# Mutating a minibinder against a DnaD domain protein

The target is a DnaD domain protein from Eubacteriales. Its binding site combines a largely helical surface of hydrophobic and charged side chains with the N-terminus and a short loop.

Target sequence: MYSKVIEFYLKKINSTASFSEVKLIDSYIDEMEEDLIIEAMNITIKNNKANTRYATRYIKAILDNWLNENITTLKQYRSKGGEQNARDEPTKRSFKKGYGTKI

Starting binder sequence: NDDEEDLEEELEVLKRLINIVEELAKRNKSLSEAIRRAFRSLKRLFDYVIEEGPDEDQIELIYLKMQTLIRKILSND

Predicted complex (target, then binder):
């Protein structure tokens, strides 16, 4: 019955959360490992979103993406590279080059 | 039936919050007696409201009291 996720959320992420926000976070406890939910909260802190009006939506976006990829445990997350796998621009996008300017 | 599931979910969330306060109270040696009394009173209120079949206003009131208590405990720590 005790949840370290909800305690962490209230302590580190959103101490004035509405009941709707707490219910939203709580709904993930049955879907994913609690340590993975806390990892999403650590990412939220690292990206300076904690204690902002966007905190809960930011966490929701992370968790929904992981569920969509069938990542539900911290071990699964880490085996796919985790936070260090930024794989954010795996392809080059030298495409800020914009609109061709062939002269 | 959807209303009954929503109520059950909300009560589970409130039970988790009670357990959080219990855990925080165990960790915090300097927690004031006033805060401890407020928590005991809130637990009694929660138990009473569950027995009677709570409405949404009672659930929201209990949540707001719990949030206030958690904030006081965390700031006192």
């Amino acid at each position: 019955m005790y949840s370290k996720v909800i305690e962490f959320y209230l302590k580190k992420i959103n101490s004035t959360a509405s009941f709707s926000e707490v219910k939203l976070i709580d709904s993930y406890i049955d879907e994913m490992e609690e340590d993975l939910i806390i990892e999403a909260m650590n990412i939220t802190i690292k990206n300076n979103k904690a204690n902002t009006r966007y905190a809960t939506r930011y966490i929701k976006a992370i968790l929904d993406n992981w569920l969509n990829e069938n990542i539900t445990t911290l071990k699964q997350y880490r085996s796919k590279g985790g936070e260090q796998n930024a794989r954010d621009e795996p392809t080059k996008r030298s495409f800020k080059k914009g609109y061709g300017t062939k002269i | 039936n959807d209303d009954e599931e929503d109520l059950e979910e909300e009560l589970e969330v409130l039970k988790r919050l009670i357990n959080i306060v219990e855990e925080l109270a165990k960790r915090n040696k300097s927690l004031s007696e006033a805060i401890r009394r407020a928590f005991r009173s809130l637990k009694r209120l929660f138990d009473y409201v569950i027995e009677e079949g709570p409405d949404e206003d009672q659930i929201e009131l209990i949540y707001l009291k719990m949030q206030t208590l958690i904030r006081k405990i965390l700031s006192n720590d």

The 77-residue minibinder meets this site through helices 1 and 3. All structures and effects on binding are computational judgments from modelled interfaces, not measurements. Each variant is built on, and compared with, the running best, initially the starting design. Residues belong to the binder unless assigned to the target.

## Tyrosine in place of Leu17, tryptophan in place of Tyr63

Leu17, on helix 1, grazes target Ile6 and Leu10. Tyr63, on helix 3, hydrogen-bonds to the backbone of target Ala17 and lies against target Ala17, Ser18, Phe19 and Val22. The pair is computed to be strongly unfavorable. No reliable binding arrangement emerges, perhaps because one or both larger rings lack room.

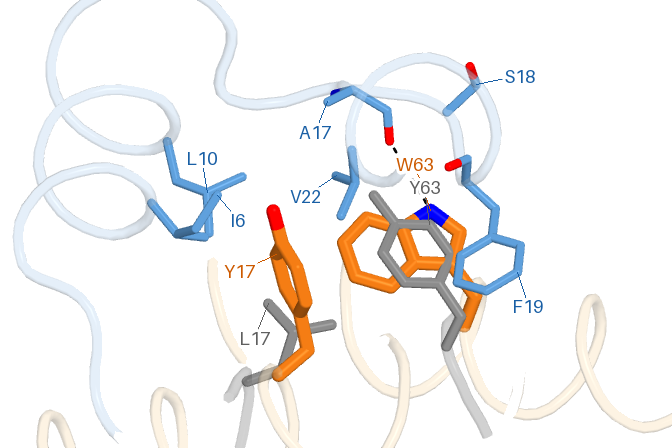
Tyrosine at 17 and tryptophan at 63 near target Leu10 and Phe19, with old side chains gray, new ones orange and target residues blue. In every panel, a dashed line is a polar contact in that particular model; the text goes by what most predictions agree on, which may be fewer bonds.

## Aspartate in place of Glu23, phenylalanine in place of Leu24

On helix 1, Glu23 rests against target Tyr2, while Leu24 skims target Glu7. The modelled interface deteriorates sharply, leaving the binder's placement uncertain. Aspartate may be too short, or phenylalanine too bulky.

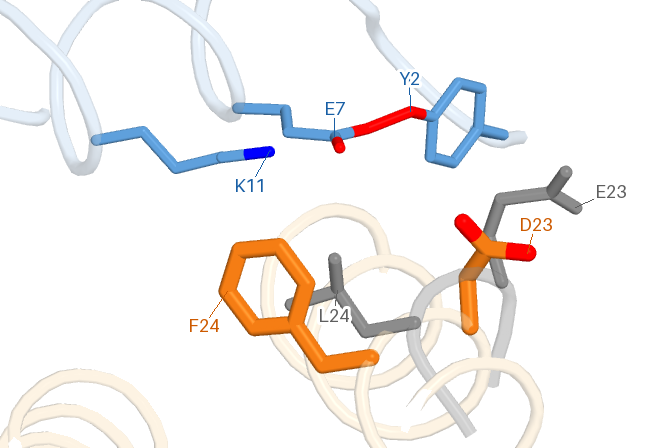
Aspartate at 23 and phenylalanine at 24 near target Tyr2 and Glu7.

## Alanine in place of Val13, valine in place of Ile59

Val13, on helix 1, contacts target Phe19, Lys23 and Asp26; Ile59, on helix 3, also meets target Phe19. These mutations prove highly unfavorable in the calculation, which yields no dependable complex. Both remove carbon beside the same ring, plausibly loosening its hydrophobic enclosure.

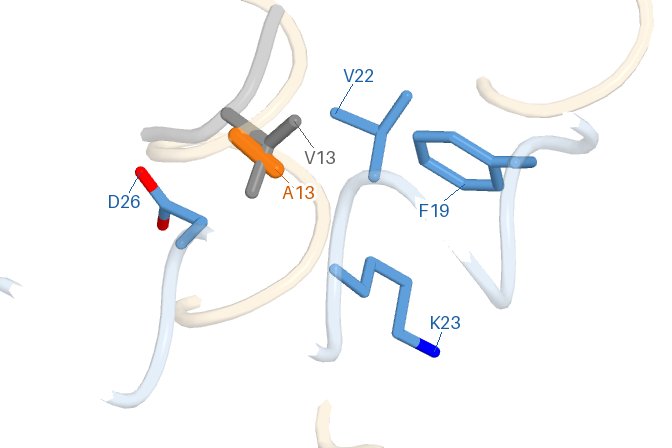
Alanine at 13 near target Phe19, Val22, Lys23 and Asp26.

## Asparagine in place of Glu10, phenylalanine in place of Leu74

Glu10, on helix 1, touches target Phe19 and forms a salt bridge with target Lys23. Leu74, late in helix 3, contacts target Lys11. The modelled interface improves, and this variant becomes the running best. Asn10 retains both neighbors, trading the salt bridge for a hydrogen bond, while Phe74 spans target Glu7, Leu10 and Lys11. Broader packing is a plausible cause, although neither mutation is tested alone.

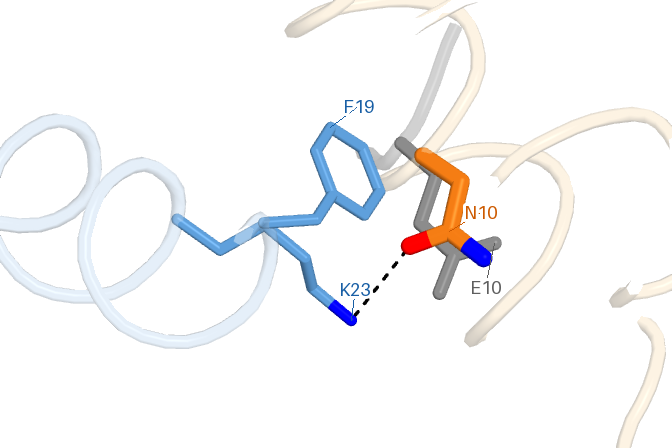
Asparagine at 10 beside target Phe19 and Lys23.

## Valine in place of Leu14, asparagine in place of Arg16, arginine in place of Phe74

On helix 1, Leu14 adjoins target Phe19, and Arg16 contacts target Ser3 and Ile29 while pairing with target Asp26. Phe74 covers target Glu7, Leu10 and Lys11. The combination is computed to be very unfavorable. No trustworthy complex forms, possibly because hydrophobic packing and a charge pair are disturbed together.

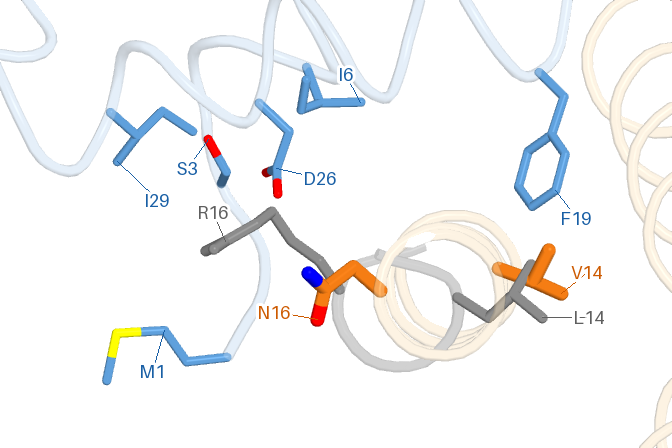
Valine at 14 and asparagine at 16 near target Phe19 and Asp26.

## Isoleucine in place of Leu14, glutamate in place of Arg16, isoleucine in place of Phe74

The same residues change, with their contacts around target Phe19, Asp26 and Leu10. The modelled interface deteriorates greatly. Ile14 still meets target Phe19, but Glu16 puts negative charge near target Asp26, and Ile74 reaches only target Lys11. Repulsion and reduced packing probably outweigh new hydrogen bonds to target Met1 and Tyr2.

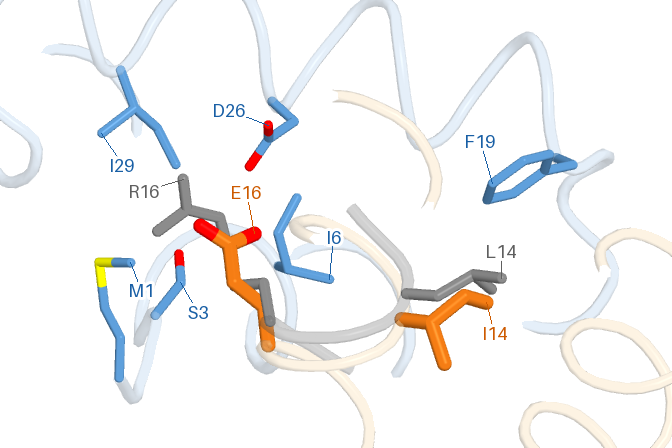
Isoleucine at 14 and glutamate at 16 near target Phe19 and Asp26.

## Histidine in place of Gln67, methionine in place of Arg71

Both positions face the target loop from helix 3: Gln67 touches target Thr16 and hydrogen-bonds to the target Ala17 backbone, while Arg71 contacts target Ser15. The pair is computed to be favorable and is carried forward. His67 bonds to the target Ser15 backbone, Met71 reaches target Leu10 as well as Ser15, and Arg27 regains a hydrogen bond to target Tyr2. Methionine's flexible, nonpolar chain may suit the leucine, though the credit cannot be divided.

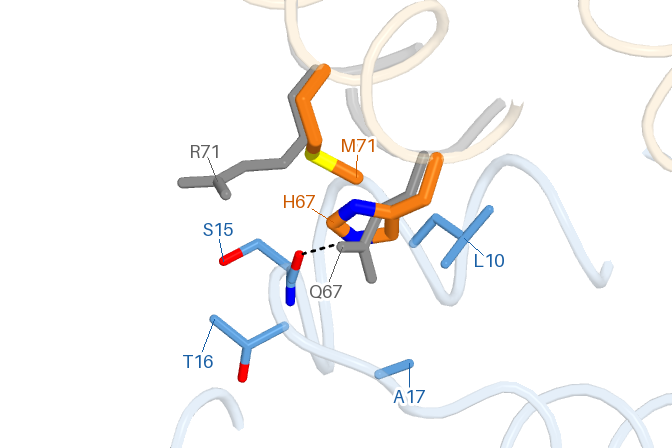
Histidine at 67 and methionine at 71 near target Leu10, Ser15 and Ala17.

## Arginine in place of Leu24, lysine in place of Phe74

Leu24 lightly touches target Glu7, which Phe74 covers along with target Leu10 and Lys11. The computed effect is strongly unfavorable. Arg24 pairs with target Glu7 but approaches the like-charged target Lys11, which Lys74 only brushes. Arg27 loses its bonds to target Tyr2 and Glu7, suggesting that the new salt bridge merely displaces an existing one.

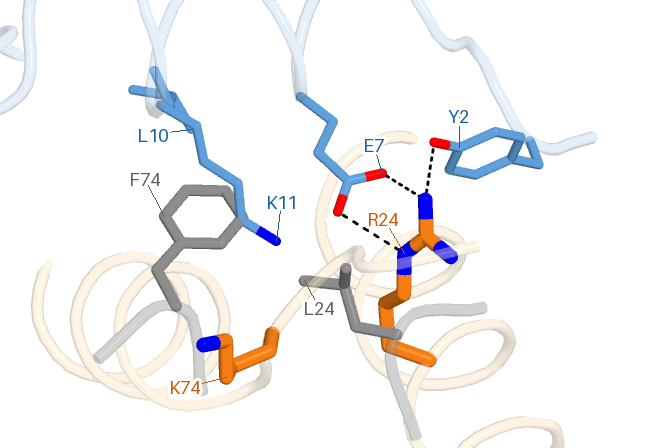
Arginine at 24 and lysine at 74 near target Glu7, Leu10 and Lys11.

## Tyrosine in place of Asn19, glutamate in place of Phe74

Asn19, on helix 1, contacts target Met1 and Tyr2 and hydrogen-bonds to the former's backbone; Phe74 spans target Glu7, Leu10 and Lys11. The modelled interface deteriorates severely. Tyr19 keeps the packing without the bond, Glu74 touches only target Lys11, and Ile70 leaves target Leu10. Uncovering that leucine may contribute.

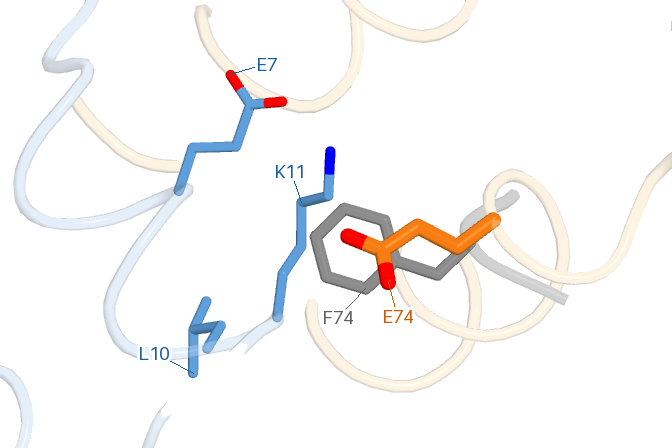
Glutamate at 74 near target Glu7, Leu10 and Lys11.

## Lysine in place of Leu24, arginine in place of Tyr63

Leu24 sits at the edge of target Glu7, while Tyr63 bonds to the target loop and contacts target Ser18, Phe19 and Val22. This variant is computed to be highly unfavorable, with no settled binding geometry. Arginine probably suits the hydrophobic patch poorly, although the lysine may also matter.

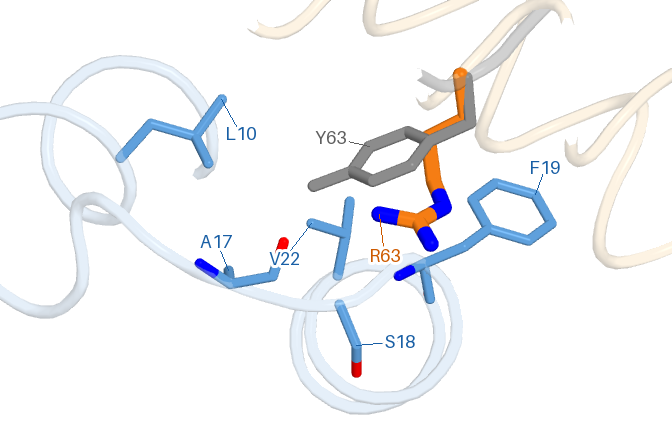
Arginine at 63, overlaid on the earlier design's pose, near target Phe19 and Val22.

## Valine in place of Asp6, proline in place of Leu17

On helix 1, Asp6 grazes target Lys23, and Leu17 skims target Ile6, Leu10 and Val22. The modelled interface deteriorates drastically, and the binder cannot be placed reliably. Proline lacks a backbone amide hydrogen and may distort the helix.

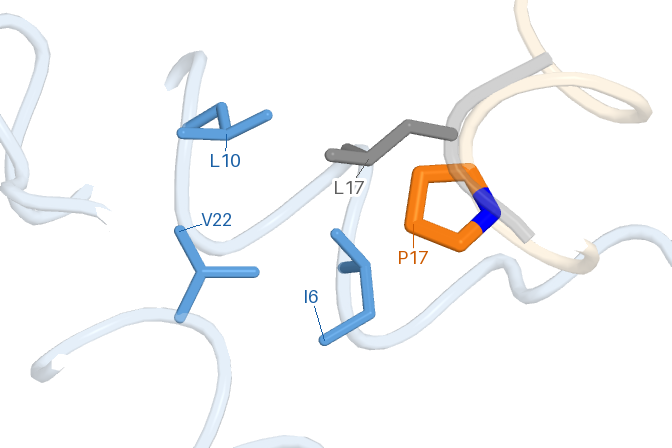
Proline at 17, overlaid on the earlier design's pose, near target Ile6, Leu10 and Val22.

## Glutamate in place of Asp6, lysine in place of Glu12, glycine in place of Asn19

Asp6 scarcely reaches target Lys23, Glu12 has no persistent partner, and Asn19 engages target Met1 and Tyr2. Together the mutations are computed to be favorable, and all three enter the running best. The longer Glu6 forms a salt bridge with target Lys23, Lys12 pairs with target Asp26 and Asp30, and Val13 gains target Val22. Better charge matching likely outweighs Gly19's weaker contact with the target's N-terminus.

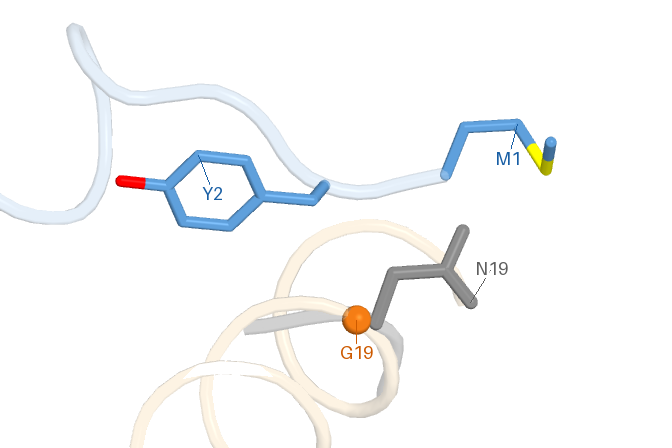
Glycine at 19 near target Met1 and Tyr2.

## Threonine in place of Val13, phenylalanine in place of Tyr63

Val13 contacts target Phe19, Val22, Lys23 and Asp26; Tyr63 shares the first two and bonds to the target Ala17 backbone. The modelled interface is essentially unchanged, so the running best stands. Thr13, similar in shape to valine, hydrogen-bonds to target Asp26, while Phe63 keeps the ring contacts without the bond. Preserved shape may explain the tolerance.

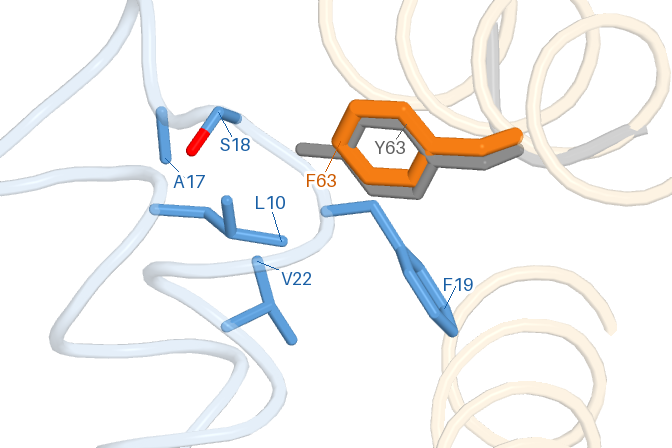
Phenylalanine at 63 near target Ala17, Phe19 and Val22.

## Alanine in place of Glu8, valine in place of Ile20

On helix 1, Glu8 has no lasting target contact, whereas Ile20 meets target Tyr2, Ile6 and Glu7. The pair is computed to be neutral and is not retained. Ala8 stays clear and Val20 keeps all three neighbors, so the missing carbon appears dispensable.

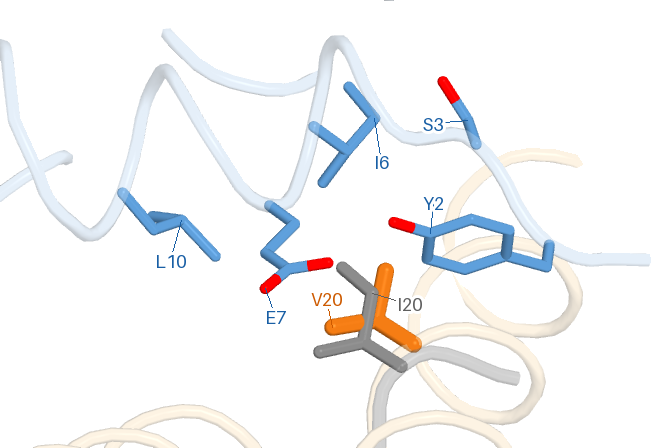
Valine at 20 beside target Tyr2, Ile6 and Glu7.

## Methionine in place of Leu17, glutamate in place of Phe74

Leu17 brushes target Ile6 and Leu10, while Phe74 lies across target Glu7, Leu10 and Lys11. The modelled interface deteriorates. Met17 settles against target Leu10, but Glu74 again retains only target Lys11, and Arg27 nears that like charge. Losing the ring's coverage is the likelier cause.

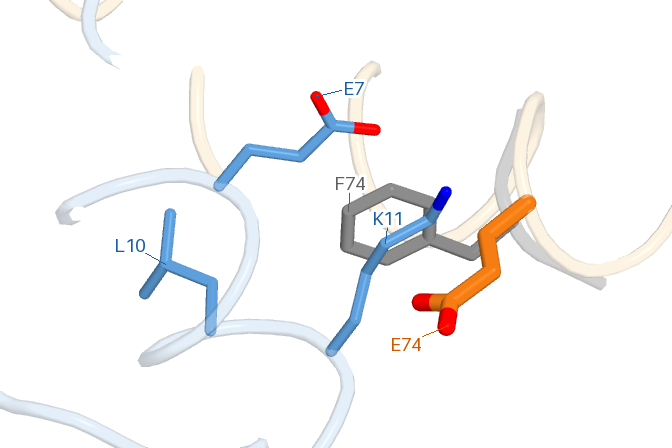
Glutamate at 74 beside target Glu7, Leu10 and Lys11.

## Valine in place of Ile20, phenylalanine in place of Tyr63

Ile20 contacts target Tyr2, Ile6 and Glu7; Tyr63 bonds to the target loop beside target Phe19 and Val22. The computed effect is about neutral, leaving the running best in place. Both replacements preserve their packing, again suggesting that the ring at 63 matters more than its hydroxyl.

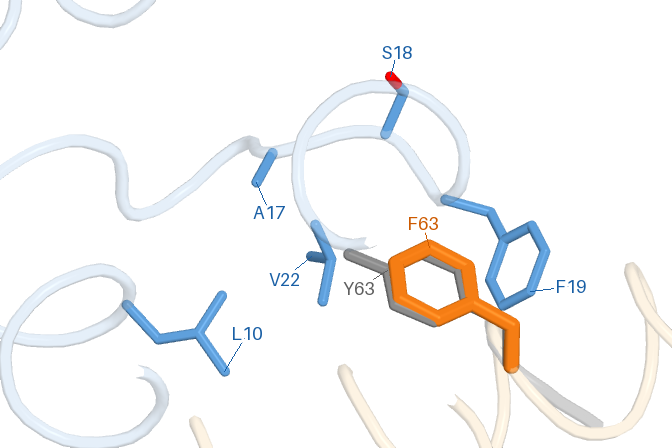
Phenylalanine at 63 beside target Ser18, Phe19 and Val22.

## The resulting design

The best design overall carries Glu6, Asn10, Lys12, Gly19, His67, Met71 and Phe74. Its interface is confidently predicted and computed to be far more favorable than the starting one.

Final binder sequence: NDDEEELEENLKVLKRLIGIVEELAKRNKSLSEAIRRAFRSLKRLFDYVIEEGPDEDQIELIYLKMHTLIMKIFSND

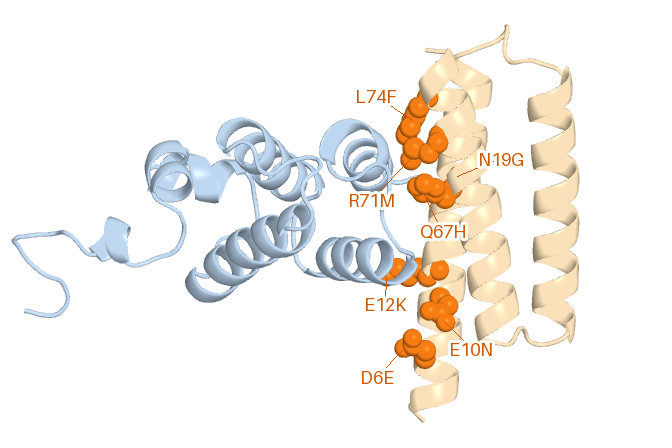
The final complex, with target pale blue, binder pale orange and side chains that differ from the start as orange spheres.

## What the target wants

The predictions favor two hydrophobic clusters: Val13, Leu14, Ile59 and Tyr63 around target Phe19, and Met71 and Phe74 over target Leu10. Ile20 covers target Tyr2 and Ile6. Threonine at 13, valine at 20 and phenylalanine at 63 appear tolerated.

Around these, the favored design matches charges: Glu6 with target Lys23, Lys12 and Arg16 with target Asp26, Lys12 also with target Asp30, and Arg27 with target Glu7. Asn10 hydrogen-bonds to target Lys23, and His67 to the target loop.

Because mutations come in groups, individual effects remain inferences. The predictions nevertheless argue against trimming both 13 and 59, charged or aliphatic replacements for Phe74, tryptophan or arginine at 63, an acid at 16, aromatic or basic residues at 24, and tyrosine or proline at 17.